Client: My target is a DUF4165 domain-containing protein from Enterobacteriaceae: MTLNLISGLDRYERVTVTRDSDKKVMYSSVSTKTSVADRIVAADGTEYYGKDMVLPALGEGTFTVVNETLDIRQTVVSTSTYHFIVD

The starting nanobody is: QVQLQESGGGLVQAGGSLRLSCAASGNTFSIKSMGWYRQAPGKEREFVASITNGGIKMYADSVKGRFTISRDNAKNTVYLQMNSLKPEDTAVYYCAVRERGLAYFPGSNSYWGQGTQVTVSS

Here is the predicted structure of the unmutated complex.
Amino acid sequence: MTLNLISGLDRYERVTVTRDSDKKVMYSSVSTKTSVADRIVAADGTEYYGKDMVLPALGEGTFTVVNETLDIRQTVVSTSTYHFIVD
Amino acid sequence: QVQLQESGGGLVQAGGSLRLSCAASGNTFSIKSMGWYRQAPGKEREFVASITNGGIKMYADSVKGRFTISRDNAKNTVYLQMNSLKPEDTAVYYCAVRERGLAYFPGSNSYWGQGTQVTVSS
Repeated sequence: MTLNLISGLDRYERVTVTRDSDKKVMYSSVSTKTSVADRIVAADGTEYYGKDMVLPALGEGTFTVVNETLDIRQTVVSTSTYHFIVD
Repeated sequence: QVQLQESGGGLVQAGGSLRLSCAASGNTFSIKSMGWYRQAPGKEREFVASITNGGIKMYADSVKGRFTISRDNAKNTVYLQMNSLKPEDTAVYYCAVRERGLAYFPGSNSYWGQGTQVTVSS
């Protein structure tokens, strides 16, 4: 399963996936820095910079996904939280 | 080419429920996931929920436990059951489809519906 992450230019994406039942960290990784090669142009012409990160198979359960966008000094500039259900 | 038709929006009191539907038609074989986004006046469009062809569901933190996404693969239709609605859920809700993976951001979706208005009054 692939996550498509928006980050902006010159950013890193740190993704942590935790299983809710026991709080086990199922995945933790930081992307490479975004560059002009990572540009995505939306249908309305808006430009985004993003990375794709491939998750391992999670198994059945519920999971919390935390996505942190980091600047070039690796300071968190934004955080997003999502919830996966695999049944 | 994929066409998306949303339905089910309307006006509801806080605490109420609505069910949105989005039917996909056309060349649907390339669809990897379907989802819902919303946009309130003066705000950016934000992710609400999505579901993959394999049935993996993803929710924004603000709707977890209140909204449920589901899919009827035979009809190429995705549903959003919205319970315990709050005034801050007021927005135009857009159906969207992706031809690759799951995504959070609107720019990665290949096709969009026209939107359906949801208004939650106190």

Where does it sit?

Consultant: The binder's CDR2 pairs backbone to backbone with the target strand carrying His83 and Ile85, while CDR3 pairs with target Thr2 and Asn4. Numbering is sequential along each chain. All structures and binding effects here are a model's predictions, not measurements.

Client: Binder Gly107 grazes target Ala42 and Tyr48. Evaluate Gly107Glu: better binder, worse or equivalent?

Consultant: Predicted worse. No reliable pose emerges, so contacts cannot explain why.

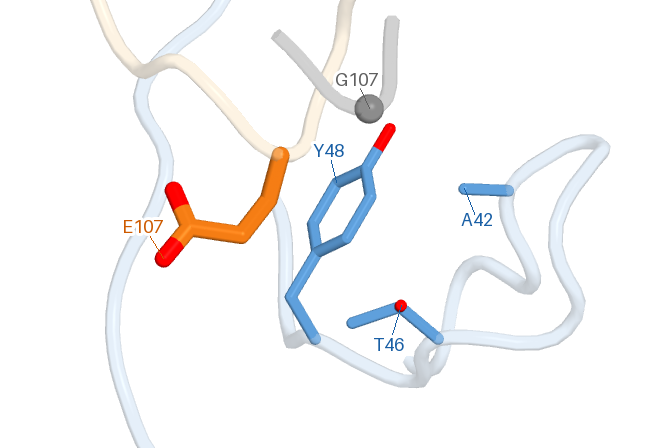
Gly107Glu near target Ala42 and Tyr48, with the old residue gray, the new orange and the target blue. Only one of the repeated predictions is pictured each time, with dashes for its possible hydrogen bonds; the description keeps to bonds found in a majority of the models.

Client: Binder Tyr59 pairs with target His83's backbone and rests on Ile85. What does Tyr59Lys do to the interaction?

Consultant: It is predicted to loosen it, leaving the pose uncertain. Positive charge may be unwelcome here.

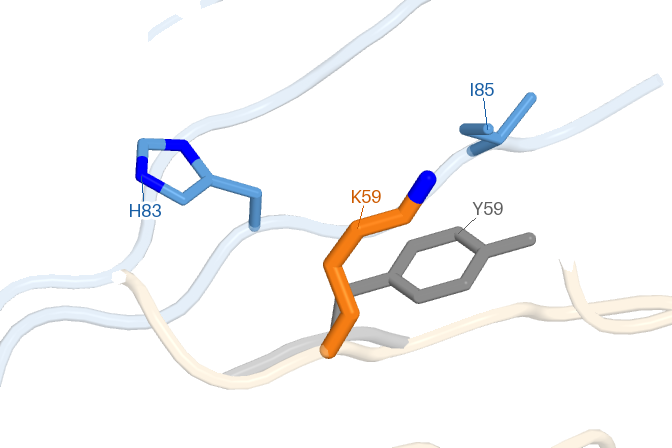
Tyr59Lys near target His83 and Ile85.

Client: Binder Phe105 lies against target Asn4 and Ile6. Does Phe105Arg make the design less sticky?

Consultant: No, about equally sticky in the model. Arginine still meets target Ile6 and hydrogen-bonds to its backbone and to Thr69, perhaps offsetting the lost ring. Phenylalanine stays.

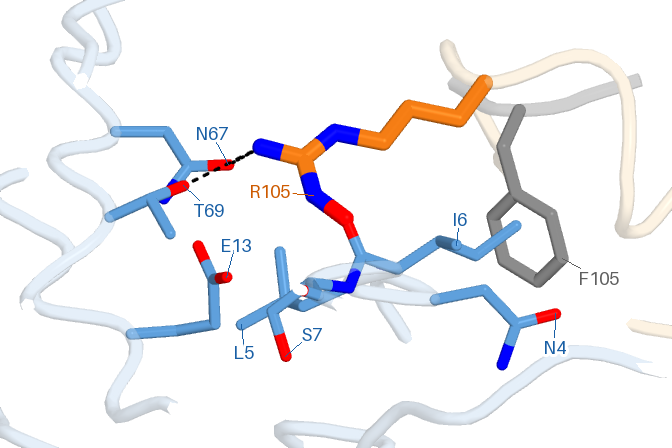
Phe105Arg near target Asn4, Ile6 and Thr69.

Client: Binder Leu102 touches target Met1 and Phe84, with backbone bonds to Thr2 and Asn4. Is Leu102Phe tighter or looser?

Consultant: Neither; predicted affinity is similar. The backbone bonds persist and the ring also reaches target Leu3, suggesting room for bulk but little reward. Leucine stays.

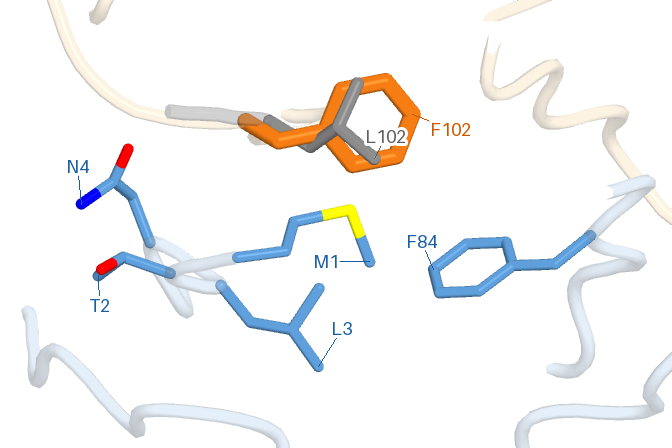
Leu102Phe near target Met1, Leu3 and Phe84.

Client: Binder Lys57 pairs with target Ile85's backbone. Is binding preserved with Lys57Trp?

Consultant: No, predicted binding drops, with no dependable pose. Lysine's charge may suit nearby target Asp87 better than a bulky ring does.

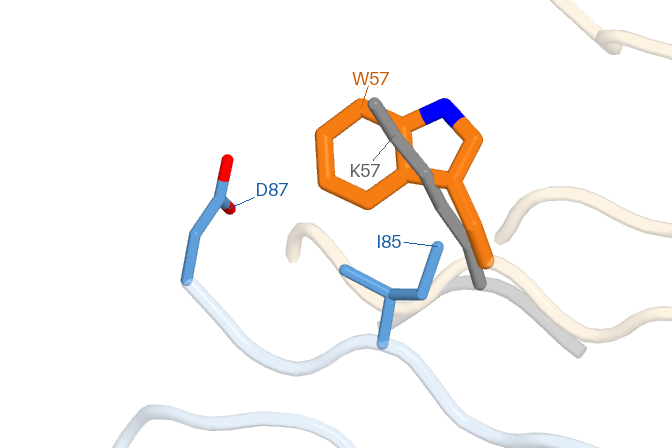
Lys57Trp near target Ile85 and Asp87.

Client: I need to at least match the best design so far. Does Tyr59Arg, replacing the tyrosine at target His83 and Ile85, clear that bar?

Consultant: No, it is predicted to fall far short, and its placement is unresolved. As with lysine, a long, positive side chain seems ill suited here.

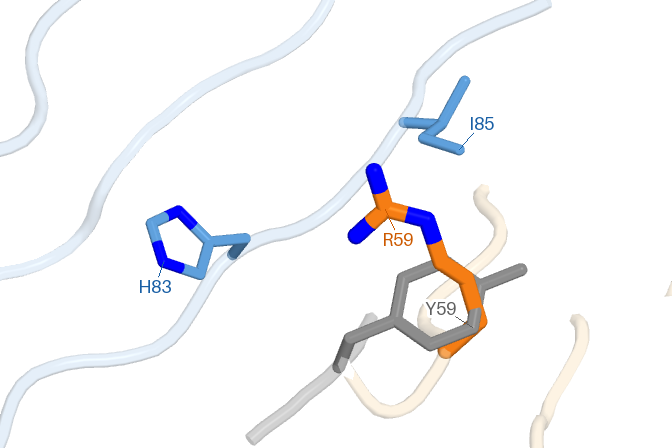
Tyr59Arg near target His83 and Ile85.

Client: Binder Ala103 rests on target Asn4. Is Ala103Arg better, worse or equivalent?

Consultant: A worse binder by prediction, without a trustworthy pose. Arginine may be too large so close to the target strand.

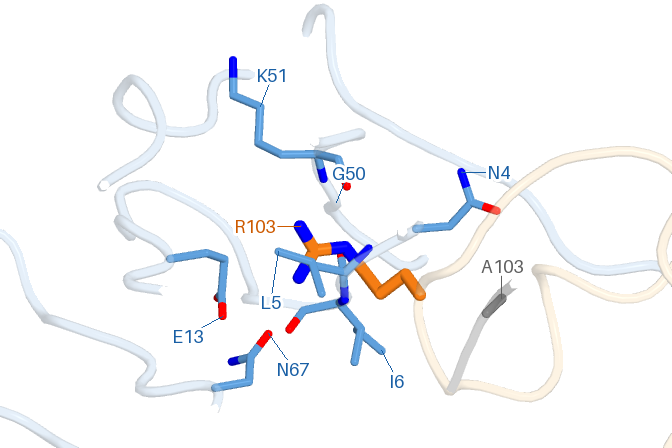
Ala103Arg laid onto the earlier design's pose, near target Asn4, Leu5 and Ile6.

Client: What do Ala103Gly and Phe105Leu do together? Both old residues touch target Asn4, and the phenylalanine also touches Ile6.

Consultant: Nothing notable; the modelled interaction holds. Glycine only brushes target Asn4, while leucine keeps Ile6. New contacts from binder Arg100, Tyr104 and Ser108 may compensate. The start remains the best design so far.

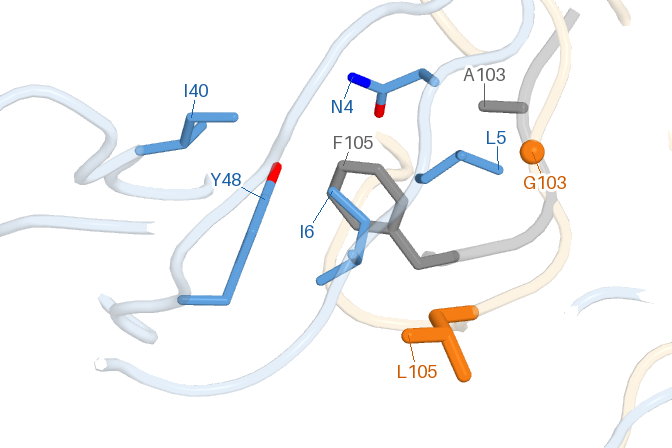
Ala103Gly and Phe105Leu near target Asn4 and Ile6.

Client: Binder Met58 lies on target Tyr82 and Phe84. Is the Met58Ile design less sticky?

Consultant: No, it is predicted to be stickier, and is carried forward. Isoleucine keeps only target Phe84, which binder Tyr104 now also reaches. Its branched, strand-favoring shape may steady CDR2.

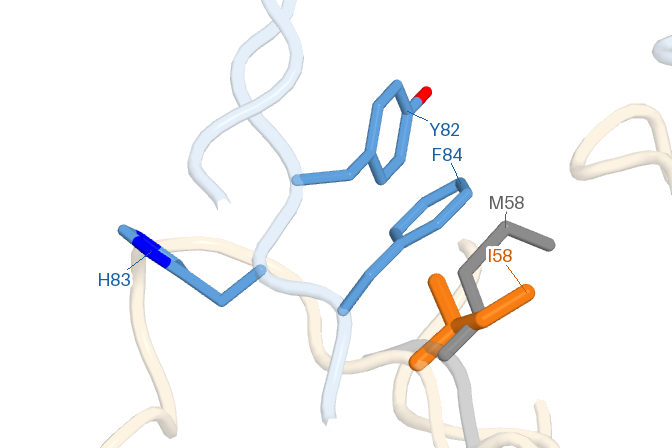
Met58Ile near target Tyr82 and Phe84.

Client: Binder Tyr104 now meets target Tyr82 and Phe84. Against this new best, is Tyr104Leu tighter or looser?

Consultant: Neither, as computed. Leucine retains only target Tyr82, so a smaller hydrophobic group apparently suffices. Tyrosine stays.

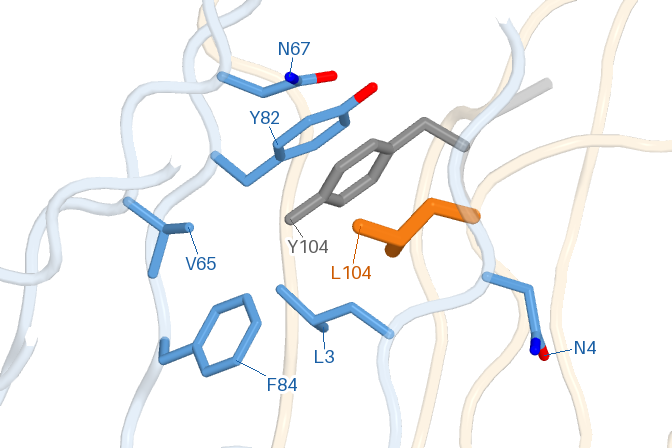
Tyr104Leu near target Tyr82 and Phe84.

Client: Is binding preserved with Tyr59Asn, which removes the ring lying on target Ile85?

Consultant: Yes, essentially preserved in the model. The backbone bond to target His83 survives and binder Lys57 now leans on target Ile85, so the ring seems dispensable. The substitution is not kept.

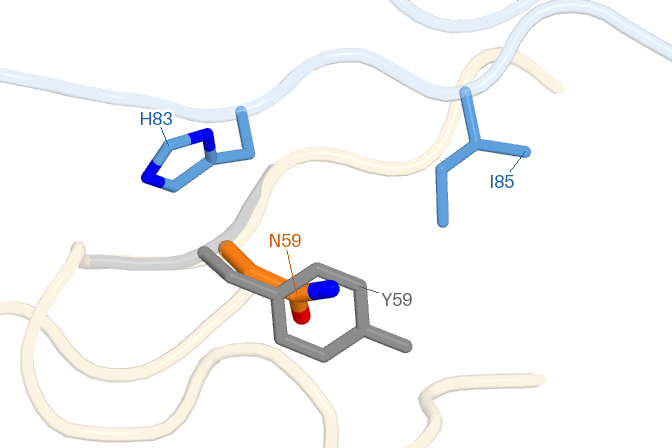
Tyr59Asn near target His83 and Ile85.

Client: Binder Tyr59 contacts target His83 and Ile85, and binder Phe105 currently meets target Ile6 and Tyr48. Does Tyr59Gly with Phe105Ile at least match the best design so far?

Consultant: No, predicted binding falls far short. Glycine still bonds to target His83, but binder Asp61 stops doing so. Isoleucine touches target Leu5 and Ile6. Glycine's flexibility may unsettle the strand pairing, though neither substitution is isolated.

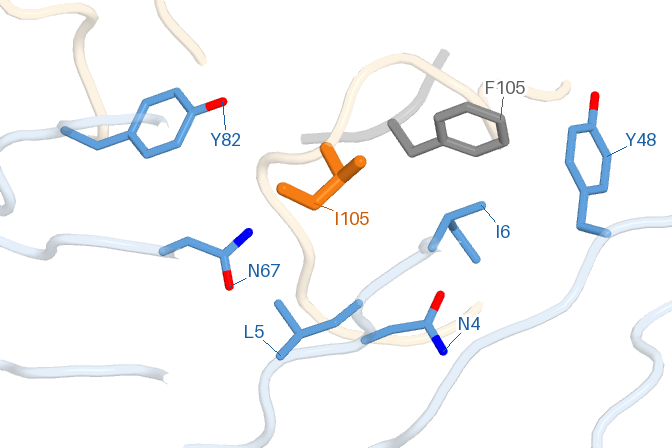
Phe105Ile near target Leu5, Ile6 and Tyr48.

Client: Binder Gly101 only skims target Thr2. How does Gly101Glu rate?

Consultant: A far better binder by prediction, and it is carried forward. Glutamate itself hardly reaches target Met1. However, binder Leu102, Tyr104 and Phe105 gain packing against target Thr2, Leu3 and Asn4 respectively, although Leu102 loses its backbone bond to Thr2. Replacing glycine may favor a better-fitting CDR3 shape.

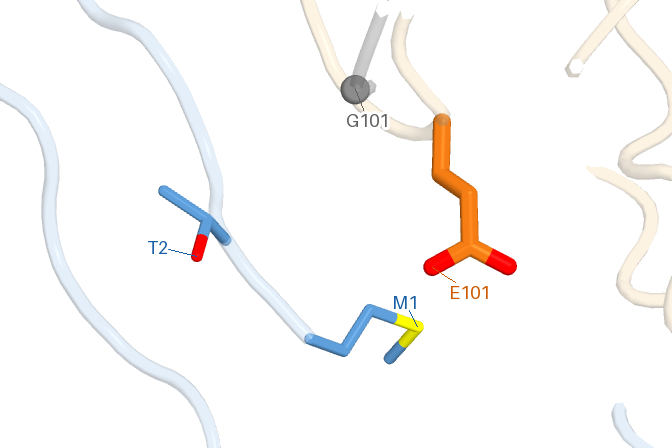
Gly101Glu near target Met1 and Thr2.

Client: Binder Arg98 now has no stable target contact, and binder Gly107 grazes target Ala42, Ala43 and Tyr48. What do Arg98Ser and Gly107Glu do together?

Consultant: They tighten the predicted interaction, and both are kept. Glu107 settles against target Ile6 and Tyr48. Binder Glu101 and Leu102 gain hydrogen bonds to target Thr2's backbone, and binder Tyr104 gains one to target Asn67. Gly107Glu alone hurt the starting design, so its effect probably depends on Ser98 or the other substitutions now present.

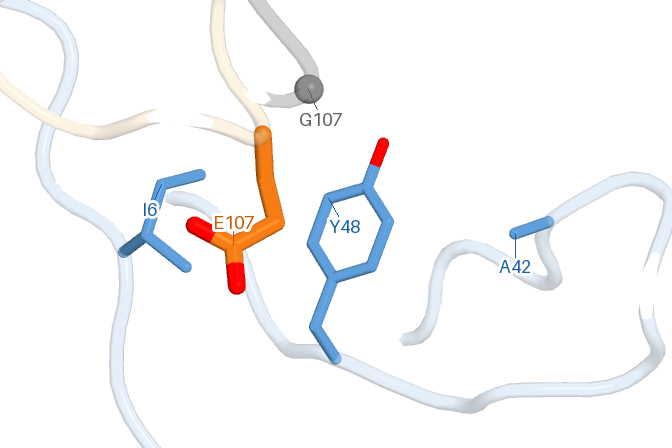
Gly107Glu near target Ile6, Ala42 and Tyr48.

Client: Binder Phe105 now sits on target Leu5 and Ile6. Does Phe105Tyr reduce stickiness?

Consultant: No, expected stickiness is about equal. The packing remains, and a new hydrogen bond to target Asn67 may only repay the cost of shedding water. Phenylalanine stays.

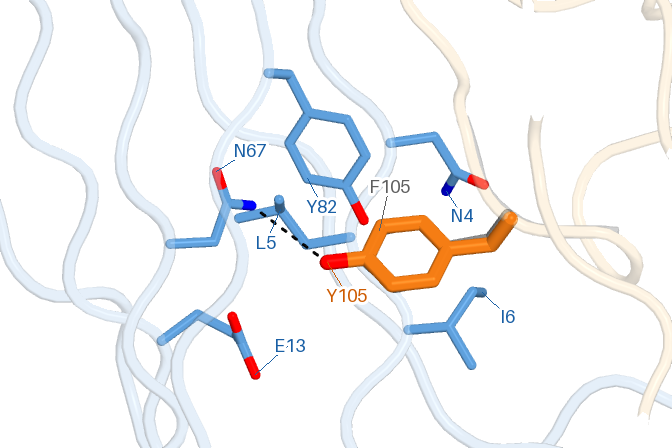
Phe105Tyr near target Leu5, Ile6 and Asn67.

Client: Binder Tyr59 still contacts target His83 and Ile85. Is Tyr59Val tighter or looser than the best design so far?

Consultant: Neither; computed affinity is comparable. Valine keeps the backbone bond and nestles against target His83, plausibly because it suits strands. It is not kept.

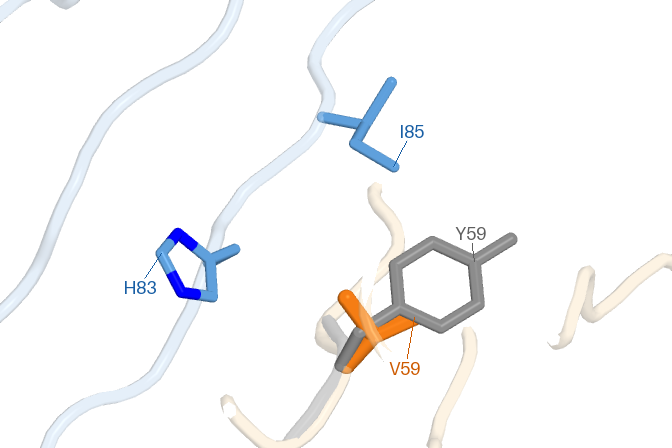
Tyr59Val near target His83 and Ile85.

Client: Is binding preserved with Tyr59Leu plus Phe105Val, replacing the ring on target Ile85 and the ring on Leu5 and Ile6?

Consultant: No, it is predicted to be reduced. Leucine keeps the bond to target His83, while valine touches only Ile6. Binder Leu102 loses its backbone bonds to target Thr2 and Asn4, suggesting that CDR3 slips, though either substitution could be responsible.

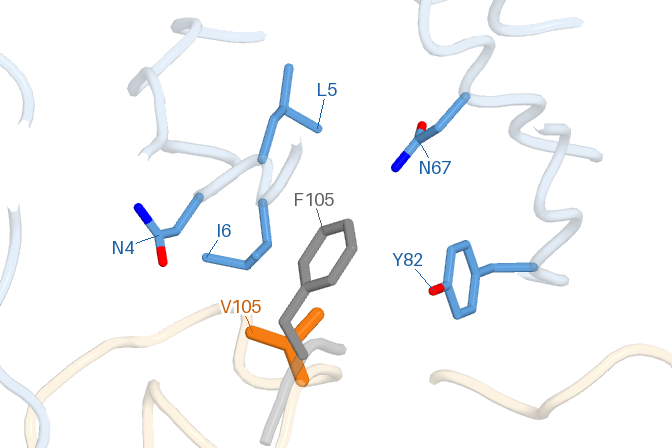
Phe105Val near target Asn4, Leu5 and Ile6.

Client: Binder Leu102 touches target Met1, Thr2, Leu3 and Phe84, besides making those backbone bonds. Is Leu102Val at least as good as the best design so far?

Consultant: Yes, it roughly matches it in predicted binding, but is not kept. Valine loses the backbone bonds yet retains target Met1, Leu3 and Phe84, so hydrophobic packing may matter more here. Losing those bonds therefore cannot alone explain the previous result.

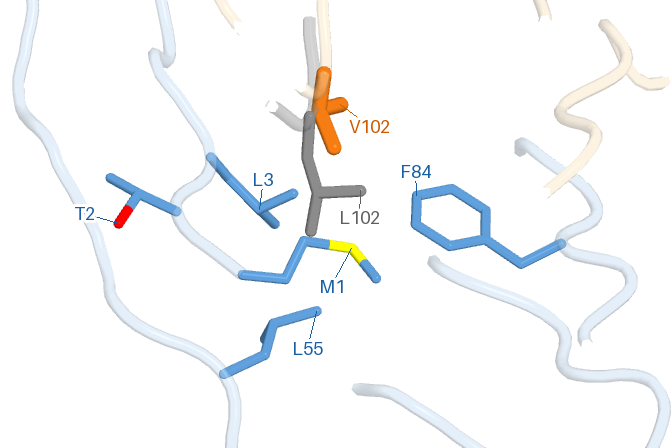
Leu102Val near target Met1, Leu3 and Phe84.

Client: Which design ranks highest overall?

Consultant: The one with Met58Ile, Arg98Ser, Gly101Glu and Gly107Glu, predicted to bind far better than the start, through a confidently modelled interface: QVQLQESGGGLVQAGGSLRLSCAASGNTFSIKSMGWYRQAPGKEREFVASITNGGIKIYADSVKGRFTISRDNAKNTVYLQMNSLKPEDTAVYYCAVSERELAYFPESNSYWGQGTQVTVSS

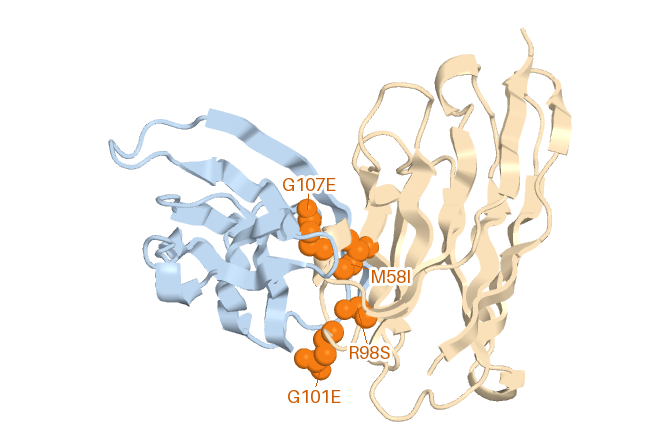
The final complex, with the target pale blue, the binder pale orange and side chains differing from the start as orange spheres.

Client: What does this target want from a binder?

Consultant: The predictions favor backbone pairing along its strands, supported by hydrophobic packing. Binder Lys57, Tyr59 and Asp61 pair with target Ile85, His83 and Thr81, while binder Phe47, Ile58, Leu102 and Tyr104 cover the patch around target Tyr82 and Phe84. Binder Lys57 and Arg100 add salt bridges to target Asp87 and Asp52.

In the binder, they favor isoleucine at 58, glutamate over glycine at 101, and Glu107 alongside Ser98 in that setting. Positions 102 and 104 accept hydrophobic side chains of different sizes, 105 accepts an aromatic ring or arginine, and 59 accepts tyrosine, asparagine or valine.

They disfavor lysine or arginine at 59, tryptophan at 57, arginine at 103, and Gly107Glu alone in the starting design. They also argue against pairing Tyr59Gly with Phe105Ile, or Tyr59Leu with Phe105Val.